Q: How does a binder grip a site that mixes acidic and basic loops with exposed aromatic side chains? The target is a Verrucomicrobiota protein with a pseudouridine synthase RsuA/RluA-like domain, and the binder is a nanobody, numbered sequentially rather than by an antibody scheme.

Target: MLNNNEAPLVVLEDFLSWILFEDNDLLVLDKPAWLVCHPSKNGPWSSLVGVTKEYLGVDSIHLVSRLDRETSGVVMLAKHRKAASFWQKGVEQRNVRRQYLAILKGEMTEESEISTFIGNDPDSKVFVKQRVTQESRKSQKAITCFEPLKFGNGHTFCRVTTKTGRKHQIRVHANYIGHEIIGDKLYGSSDSYYLSFCQGGWSDKWIKELGMKRQALHGNKLAHQENGQNFSAPLPSDMKEYLKKSVGWQPKEVEEVIKGAGQELSCR

Starting binder: QLQLVESGGGLVQAGGSMRLSCAASGTGIISGIGWHRQAPGKQRELVAKILGGKINYDDSVKGRFTISRDNTKNTVYLQMNSLKVEDTAVYYCAAEDYDTDEFEYWGQGTQVTVSS

Predicted complex (target, then binder):
Amino acid sequence: MLNNNEAPLVVLEDFLSWILFEDNDLLVLDKPAWLVCHPSKNGPWSSLVGVTKEYLGVDSIHLVSRLDRETSGVVMLAKHRKAASFWQKGVEQRNVRRQYLAILKGEMTEESEISTFIGNDPDSKVFVKQRVTQESRKSQKAITCFEPLKFGNGHTFCRVTTKTGRKHQIRVHANYIGHEIIGDKLYGSSDSYYLSFCQGGWSDKWIKELGMKRQALHGNKLAHQENGQNFSAPLPSDMKEYLKKSVGWQPKEVEEVIKGAGQELSCR
Amino acid sequence: QLQLVESGGGLVQAGGSMRLSCAASGTGIISGIGWHRQAPGKQRELVAKILGGKINYDDSVKGRFTISRDNTKNTVYLQMNSLKVEDTAVYYCAAEDYDTDEFEYWGQGTQVTVSS
Repeated sequence: MLNNNEAPLVVLEDFLSWILFEDNDLLVLDKPAWLVCHPSKNGPWSSLVGVTKEYLGVDSIHLVSRLDRETSGVVMLAKHRKAASFWQKGVEQRNVRRQYLAILKGEMTEESEISTFIGNDPDSKVFVKQRVTQESRKSQKAITCFEPLKFGNGHTFCRVTTKTGRKHQIRVHANYIGHEIIGDKLYGSSDSYYLSFCQGGWSDKWIKELGMKRQALHGNKLAHQENGQNFSAPLPSDMKEYLKKSVGWQPKEVEEVIKGAGQELSCR
Repeated sequence: QLQLVESGGGLVQAGGSMRLSCAASGTGIISGIGWHRQAPGKQRELVAKILGGKINYDDSVKGRFTISRDNTKNTVYLQMNSLKVEDTAVYYCAAEDYDTDEFEYWGQGTQVTVSS
């Protein structure tokens, strides 16, 4: 789909292929990596919200959930205020469950629930960087469950569920437990990849250390606990190929574990 | 805390030049910095952005404005040449969150007035 490290222009045919569900209240999309959710300066065809407004012929739409630029997966847009309020309230009250699939560095053999406070990292030169910190007025409770689905060859394919939606939460917690997300430029051994990327762009030599050009994180499921609505996005091909070709797992085993990842959550 | 402070605005005749400065203080190296402007009665619009080695300009200023960066002073500049009356606006410096493309950290603004 997108092969540049810039905000790409969307082709309408591709956008239509991302639609997971649409009715009078909602449009639910499988966002590709590298496309931001909020409108950008490069016009409406450079963001998920922008393209959606063009598709629907409307001046406004409500972004209920969002994903970072490099994160792929389910994004929900509400077509009117009543639907937006319902789903946003559900998020606030933890009635909306979100599931992710991640490729982690190292072999995590047991599931774990990580409950910490997350806030800004004052020791980092990267002003957006977050860290686990003490409870304060400037930090927020964050709860993440990691469930390893398969591990080996120095990697873990992990189901991740969140009870909260803090900035960079999964990335912060993965790094905190010593299993950073493959391809993450900011949460790992240093800030240097992120800083160098922001100053001079991608360097091909980084692939050996990072594994992928983007963070291996995919929002594969979003569900409302009370009304039973649920939405799923398949694991994207770049993450599948990483597991098969870079990690070296057998293709049949990869497809089997991906299929099993659509099952019920084990962490609450 | 990241703080952004603009300077360099003022009054200039059409056809003239002016340089704006955005100094970042506090803890951070600026990852993505953009200059925005808001003319009277109009919405705020991005004028120029620098992120990594890449620079973007709004079409209305391309060829006339130049954004540049001095990492040793943690400062970003907007050189404005061949100014037009329609360039009159309050100019804001803002820092971008790479993950969202949102400008979440804003300076207070500096007035640029171009007289005919």

A: It has to pair charges while covering nonpolar surface. At the start, the binder's acidic CDR3 meets target R66, R69, K167 and R171, while CDR2 lies beside target C198 and Q199. All structures and binding effects here, however plausible, are computed rather than measured.

Q: The first trial takes that design as the baseline. Does the Y98→W/D101→W variant enhance binding?

A: No, it is predicted to reduce binding. Binder Y98 hydrogen-bonds to target R69 and E70 and rests against Y194 and F197, while binder D101 forms a salt bridge with target R69. The variant cannot be placed reliably, so added bulk and lost charge are only possible causes.

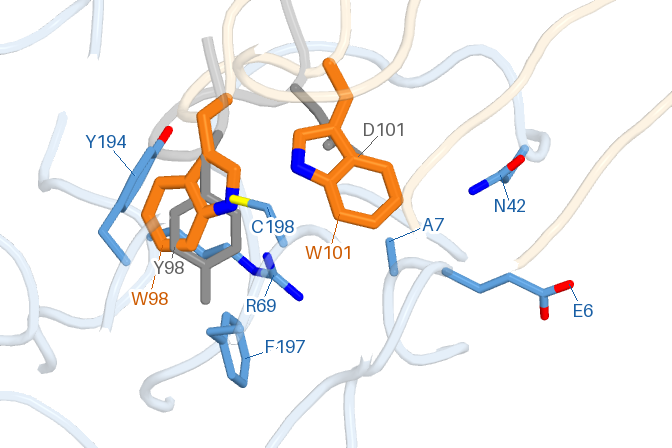
Y98→W/D101→W near target R69, Y194 and F197, with old side chains gray, new ones orange and target residues blue. Only one of the repeated predictions is pictured each time, with dashes for its possible hydrogen bonds; a bond that most other predictions lack is treated as absent in the text.

Q: Is L51→F/Y98→W likely to hurt the interaction?

A: Yes, it is expected to hurt. Binder L51 only grazes target C198 beforehand, and the variant's binding geometry is uncertain. Both trials share tryptophan at 98, which suggests a poor fit there, though neither isolates it.

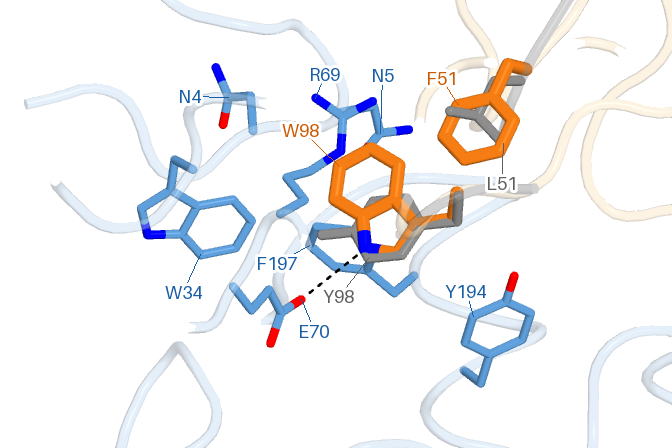
L51→F/Y98→W near target N5, R69, E70, Y194 and F197.

Q: How does L51→F/G53→D change affinity?

A: It raises predicted affinity and becomes the baseline. Binder F51 settles against target C198, which binder S31 stops touching. Binder position 53 loses its backbone hydrogen bond to target Q199, keeping only a glancing contact. The ring's broader surface may outweigh those losses, but the mutations cannot be credited separately.

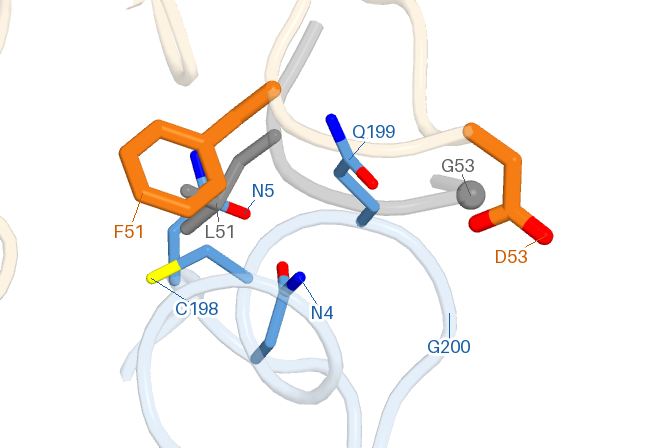
L51→F/G53→D near target N5, C198 and Q199.

Q: Does K54→H enhance binding?

A: No, modelled binding falls. In this baseline, binder K54 lies against target N3; histidine instead contacts N5 and hydrogen-bonds to E6. Those contacts do not explain the drop, though a mostly neutral histidine may suit the acidic target E6 less well than lysine.

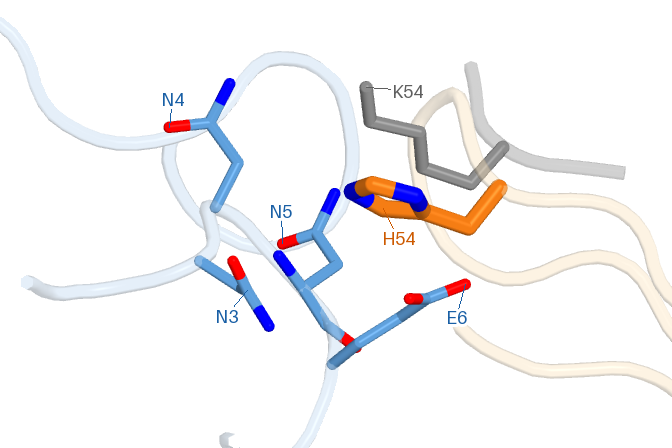
K54→H near target N3, N5 and E6.

Q: Is D99→E likely to hurt?

A: Yes, the prediction is weaker binding. Binder D99 forms a salt bridge with target R171 and hydrogen-bonds to H168 and the R69 backbone, all close to the like-charged D68. No dependable pose emerges for glutamate, but its extra methylene may upset this arrangement.

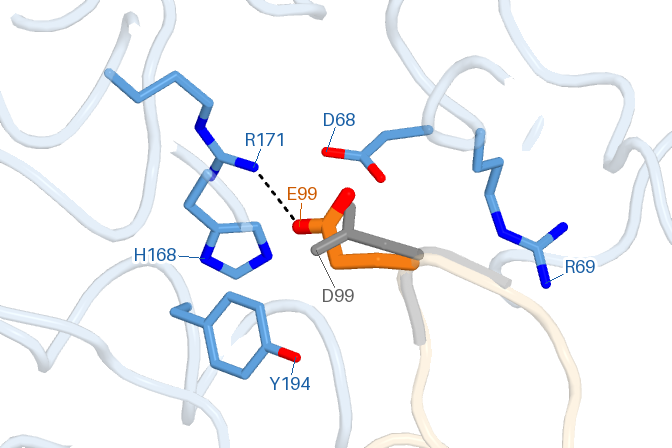
D99→E near target D68, R69, H168 and R171.

Q: What does D97→F do to affinity?

A: It lowers predicted affinity sharply. Binder D97 touches target V128 and pairs with K167. The variant's placement is unresolved, but phenylalanine cannot form that salt bridge, a plausible cause.

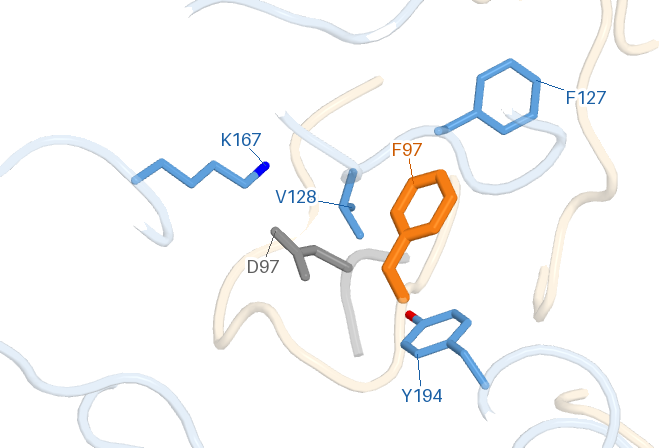
D97→F near target F127, V128 and K167.

Q: Does the K54→R/Y98→F variant bind better?

A: No, it is predicted to bind far worse, with no trustworthy pose. Arginine keeps the charge at binder position 54, whereas phenylalanine removes the hydroxyl of binder Y98, its likely link to target E70. That loss is the stronger suspect, although it is not tested alone.

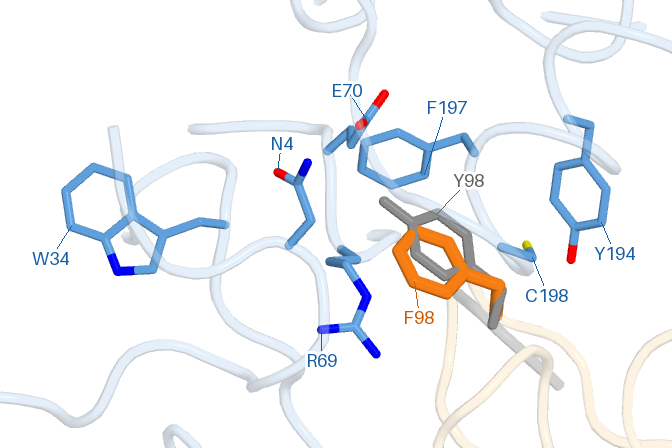
Y98→F near target R69, E70, Y194 and F197.

Q: Would G28→R hurt the interaction?

A: No, it is predicted to help, and it joins the baseline. Binder G28, in CDR1, scarcely reaches target K125. Arginine hydrogen-bonds to the backbone of target D121, P122 and S124 and lies against P122 and F127. Its long side chain, tipped with hydrogen-bond donors, seems well suited to this loop's carbonyls. Binder S31 also regains contact with target C198.

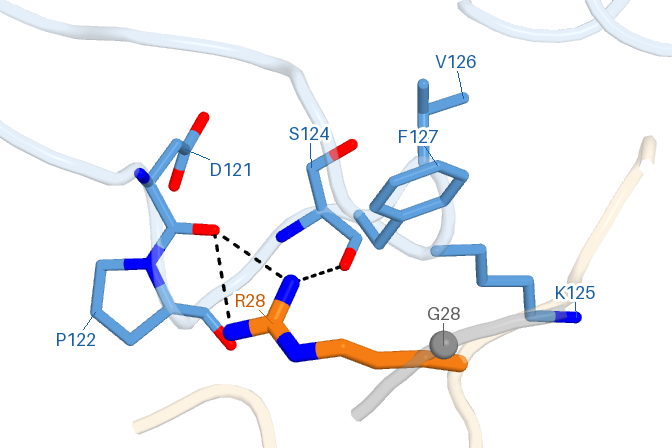
G28→R near target D121, P122, S124 and F127.

Q: How does I55→T/Y105→F change affinity?

A: Computed affinity rises, and both mutations are kept. Binder position 55 has no lasting target contact either way. Binder F105 stays against target F127 but lacks tyrosine's hydrogen bond to target K167. That hydroxyl appears dispensable, but the contacts do not account for the gain.

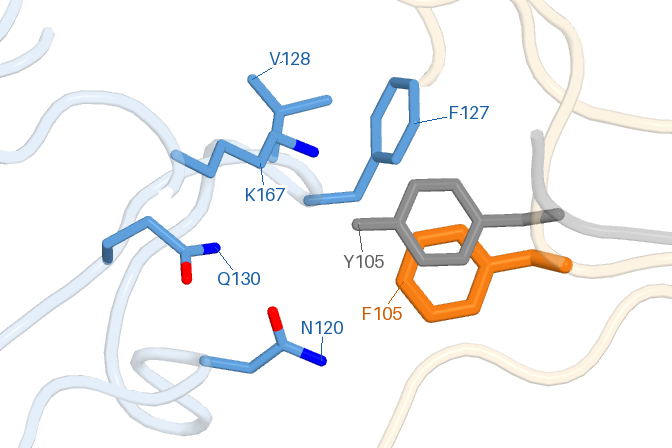
Y105→F near target F127, V128 and K167.

Q: Does F105→V enhance binding?

A: No, it reduces predicted binding. Valine still touches target F127, but binder R28 loses its contact with that ring and its hydrogen bonds to target D121 and S124. New contacts from binder T27 and I30 to target K125 and L195, respectively, apparently do not compensate. A ring at 105 may help organize the whole patch.

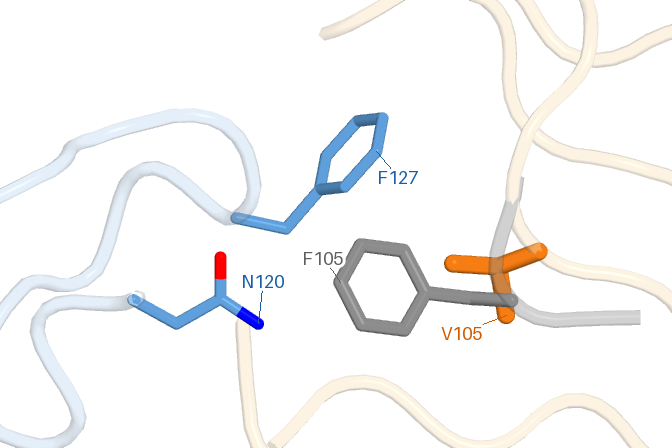
F105→V near target N120 and F127.

Q: On the current baseline, is D99→E likely to hurt?

A: Yes, and the predicted loss is large. Binder E99 keeps the salt bridge to target R171 and the backbone bond to R69, but loses the H168 hydrogen bond and sits near E70 as well as D68. The longer acid probably trades a good bond for more repulsion.

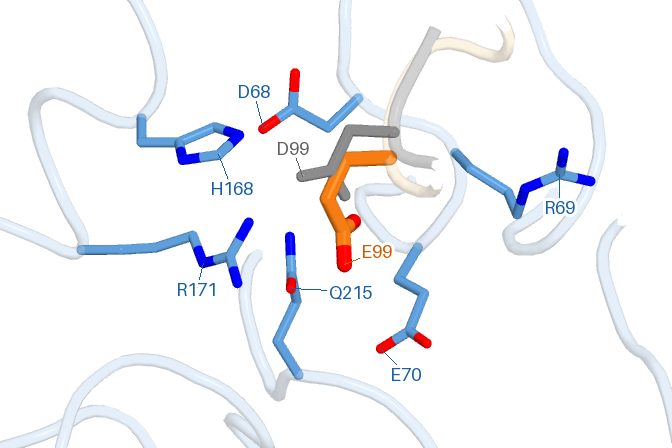
D99→E near target D68, E70, H168 and R171.

Q: How does D99→R change affinity?

A: It greatly lowers expected affinity. The variant has no reliable pose, but it puts a bulky positive side chain where the binder's aspartate pairs with target R171, so repulsion and crowding are plausible.

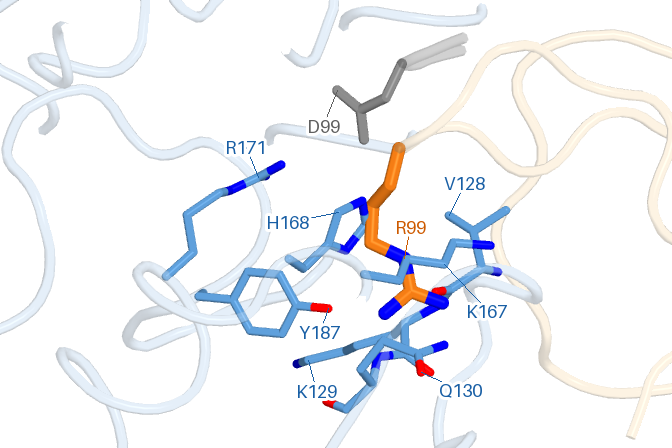
D99→R laid onto the earlier design's pose, near target K167, H168 and R171.

Q: Does K54→R/E104→D strengthen binding?

A: No, modelled binding weakens. Binder K54 only brushes target E6 here, while arginine forms a salt bridge with it and hydrogen-bonds to N5. However, shortening binder E104 breaks its salt bridge to target K167. That loss may outweigh the gains, though the pair leaves this open.

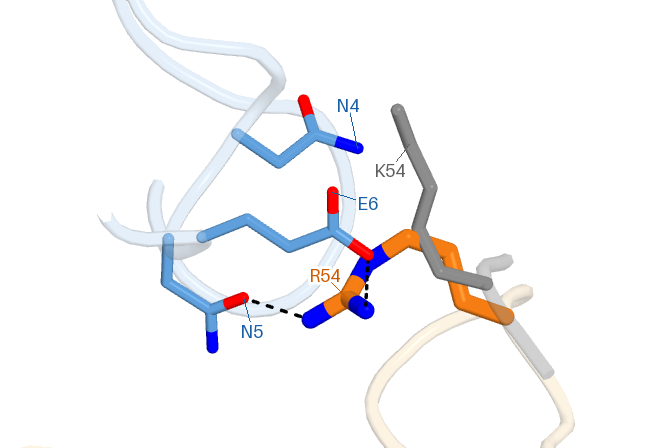
K54→R near target N4, N5 and E6.

Q: Is S31→P likely to hurt?

A: No, it is expected to help, and it is carried forward. Binder P31 keeps serine's contact with target C198 and adds F127, while binder F51 and D101 lose contact with target N5 and S40, respectively. Proline's nonpolar ring may suit this surface and stiffen CDR1.

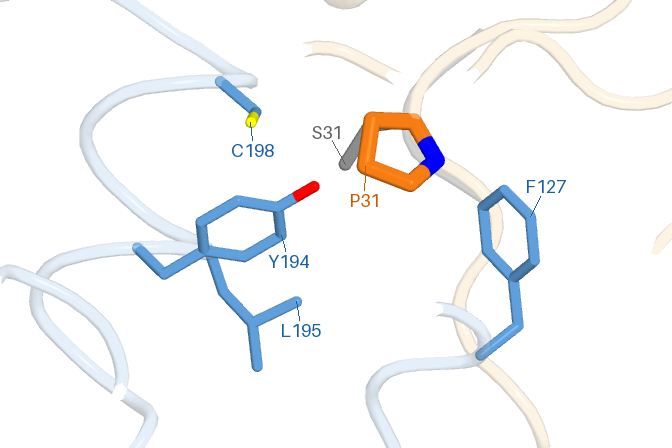
S31→P near target F127, Y194, L195 and C198.

Q: Which design is best overall?

A: The one carrying G28→R/S31→P/L51→F/G53→D/I55→T/Y105→F. It is predicted to bind far better than the start, with a confidently modelled interface.

Final binder: QLQLVESGGGLVQAGGSMRLSCAASGTRIIPGIGWHRQAPGKQRELVAKIFGDKTNYDDSVKGRFTISRDNTKNTVYLQMNSLKVEDTAVYYCAAEDYDTDEFEFWGQGTQVTVSS

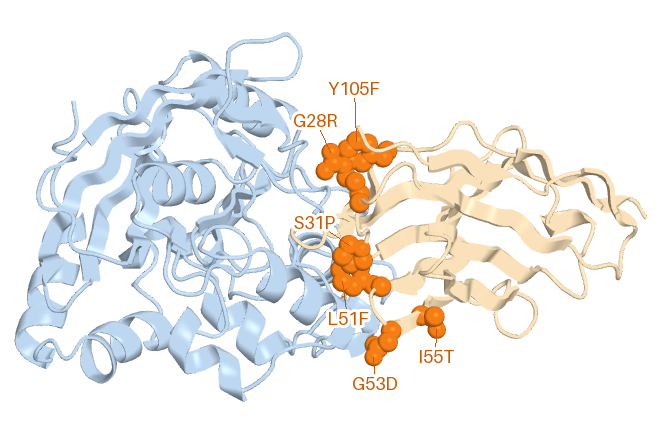
The final complex, with the target pale blue, the binder pale orange and side chains that differ from the start as orange spheres.

Q: What does this target want from a binder?

A: The predictions favor an acidic CDR3 with side chains of suitable length. Binder D97 and E104 pair with target K167, binder D99 with target R171, and binder D101 and E102 with target R69 and R66. Tyrosine at binder 98 offers both a ring for target Y194 and F197 and a hydrogen bond for E70.

They also favor nonpolar cover from binder P31, F51 and F105 over target F127 and C198, an arginine at binder 28 to hold the target's D121–S124 backbone, and lysine over histidine at binder 54.

They argue against lengthening binder D99 or reversing its charge, putting phenylalanine at 97, or shrinking 105 to valine. Replacing binder Y98 or D101, or shortening E104, also looks unfavorable, though that evidence comes only from paired mutations.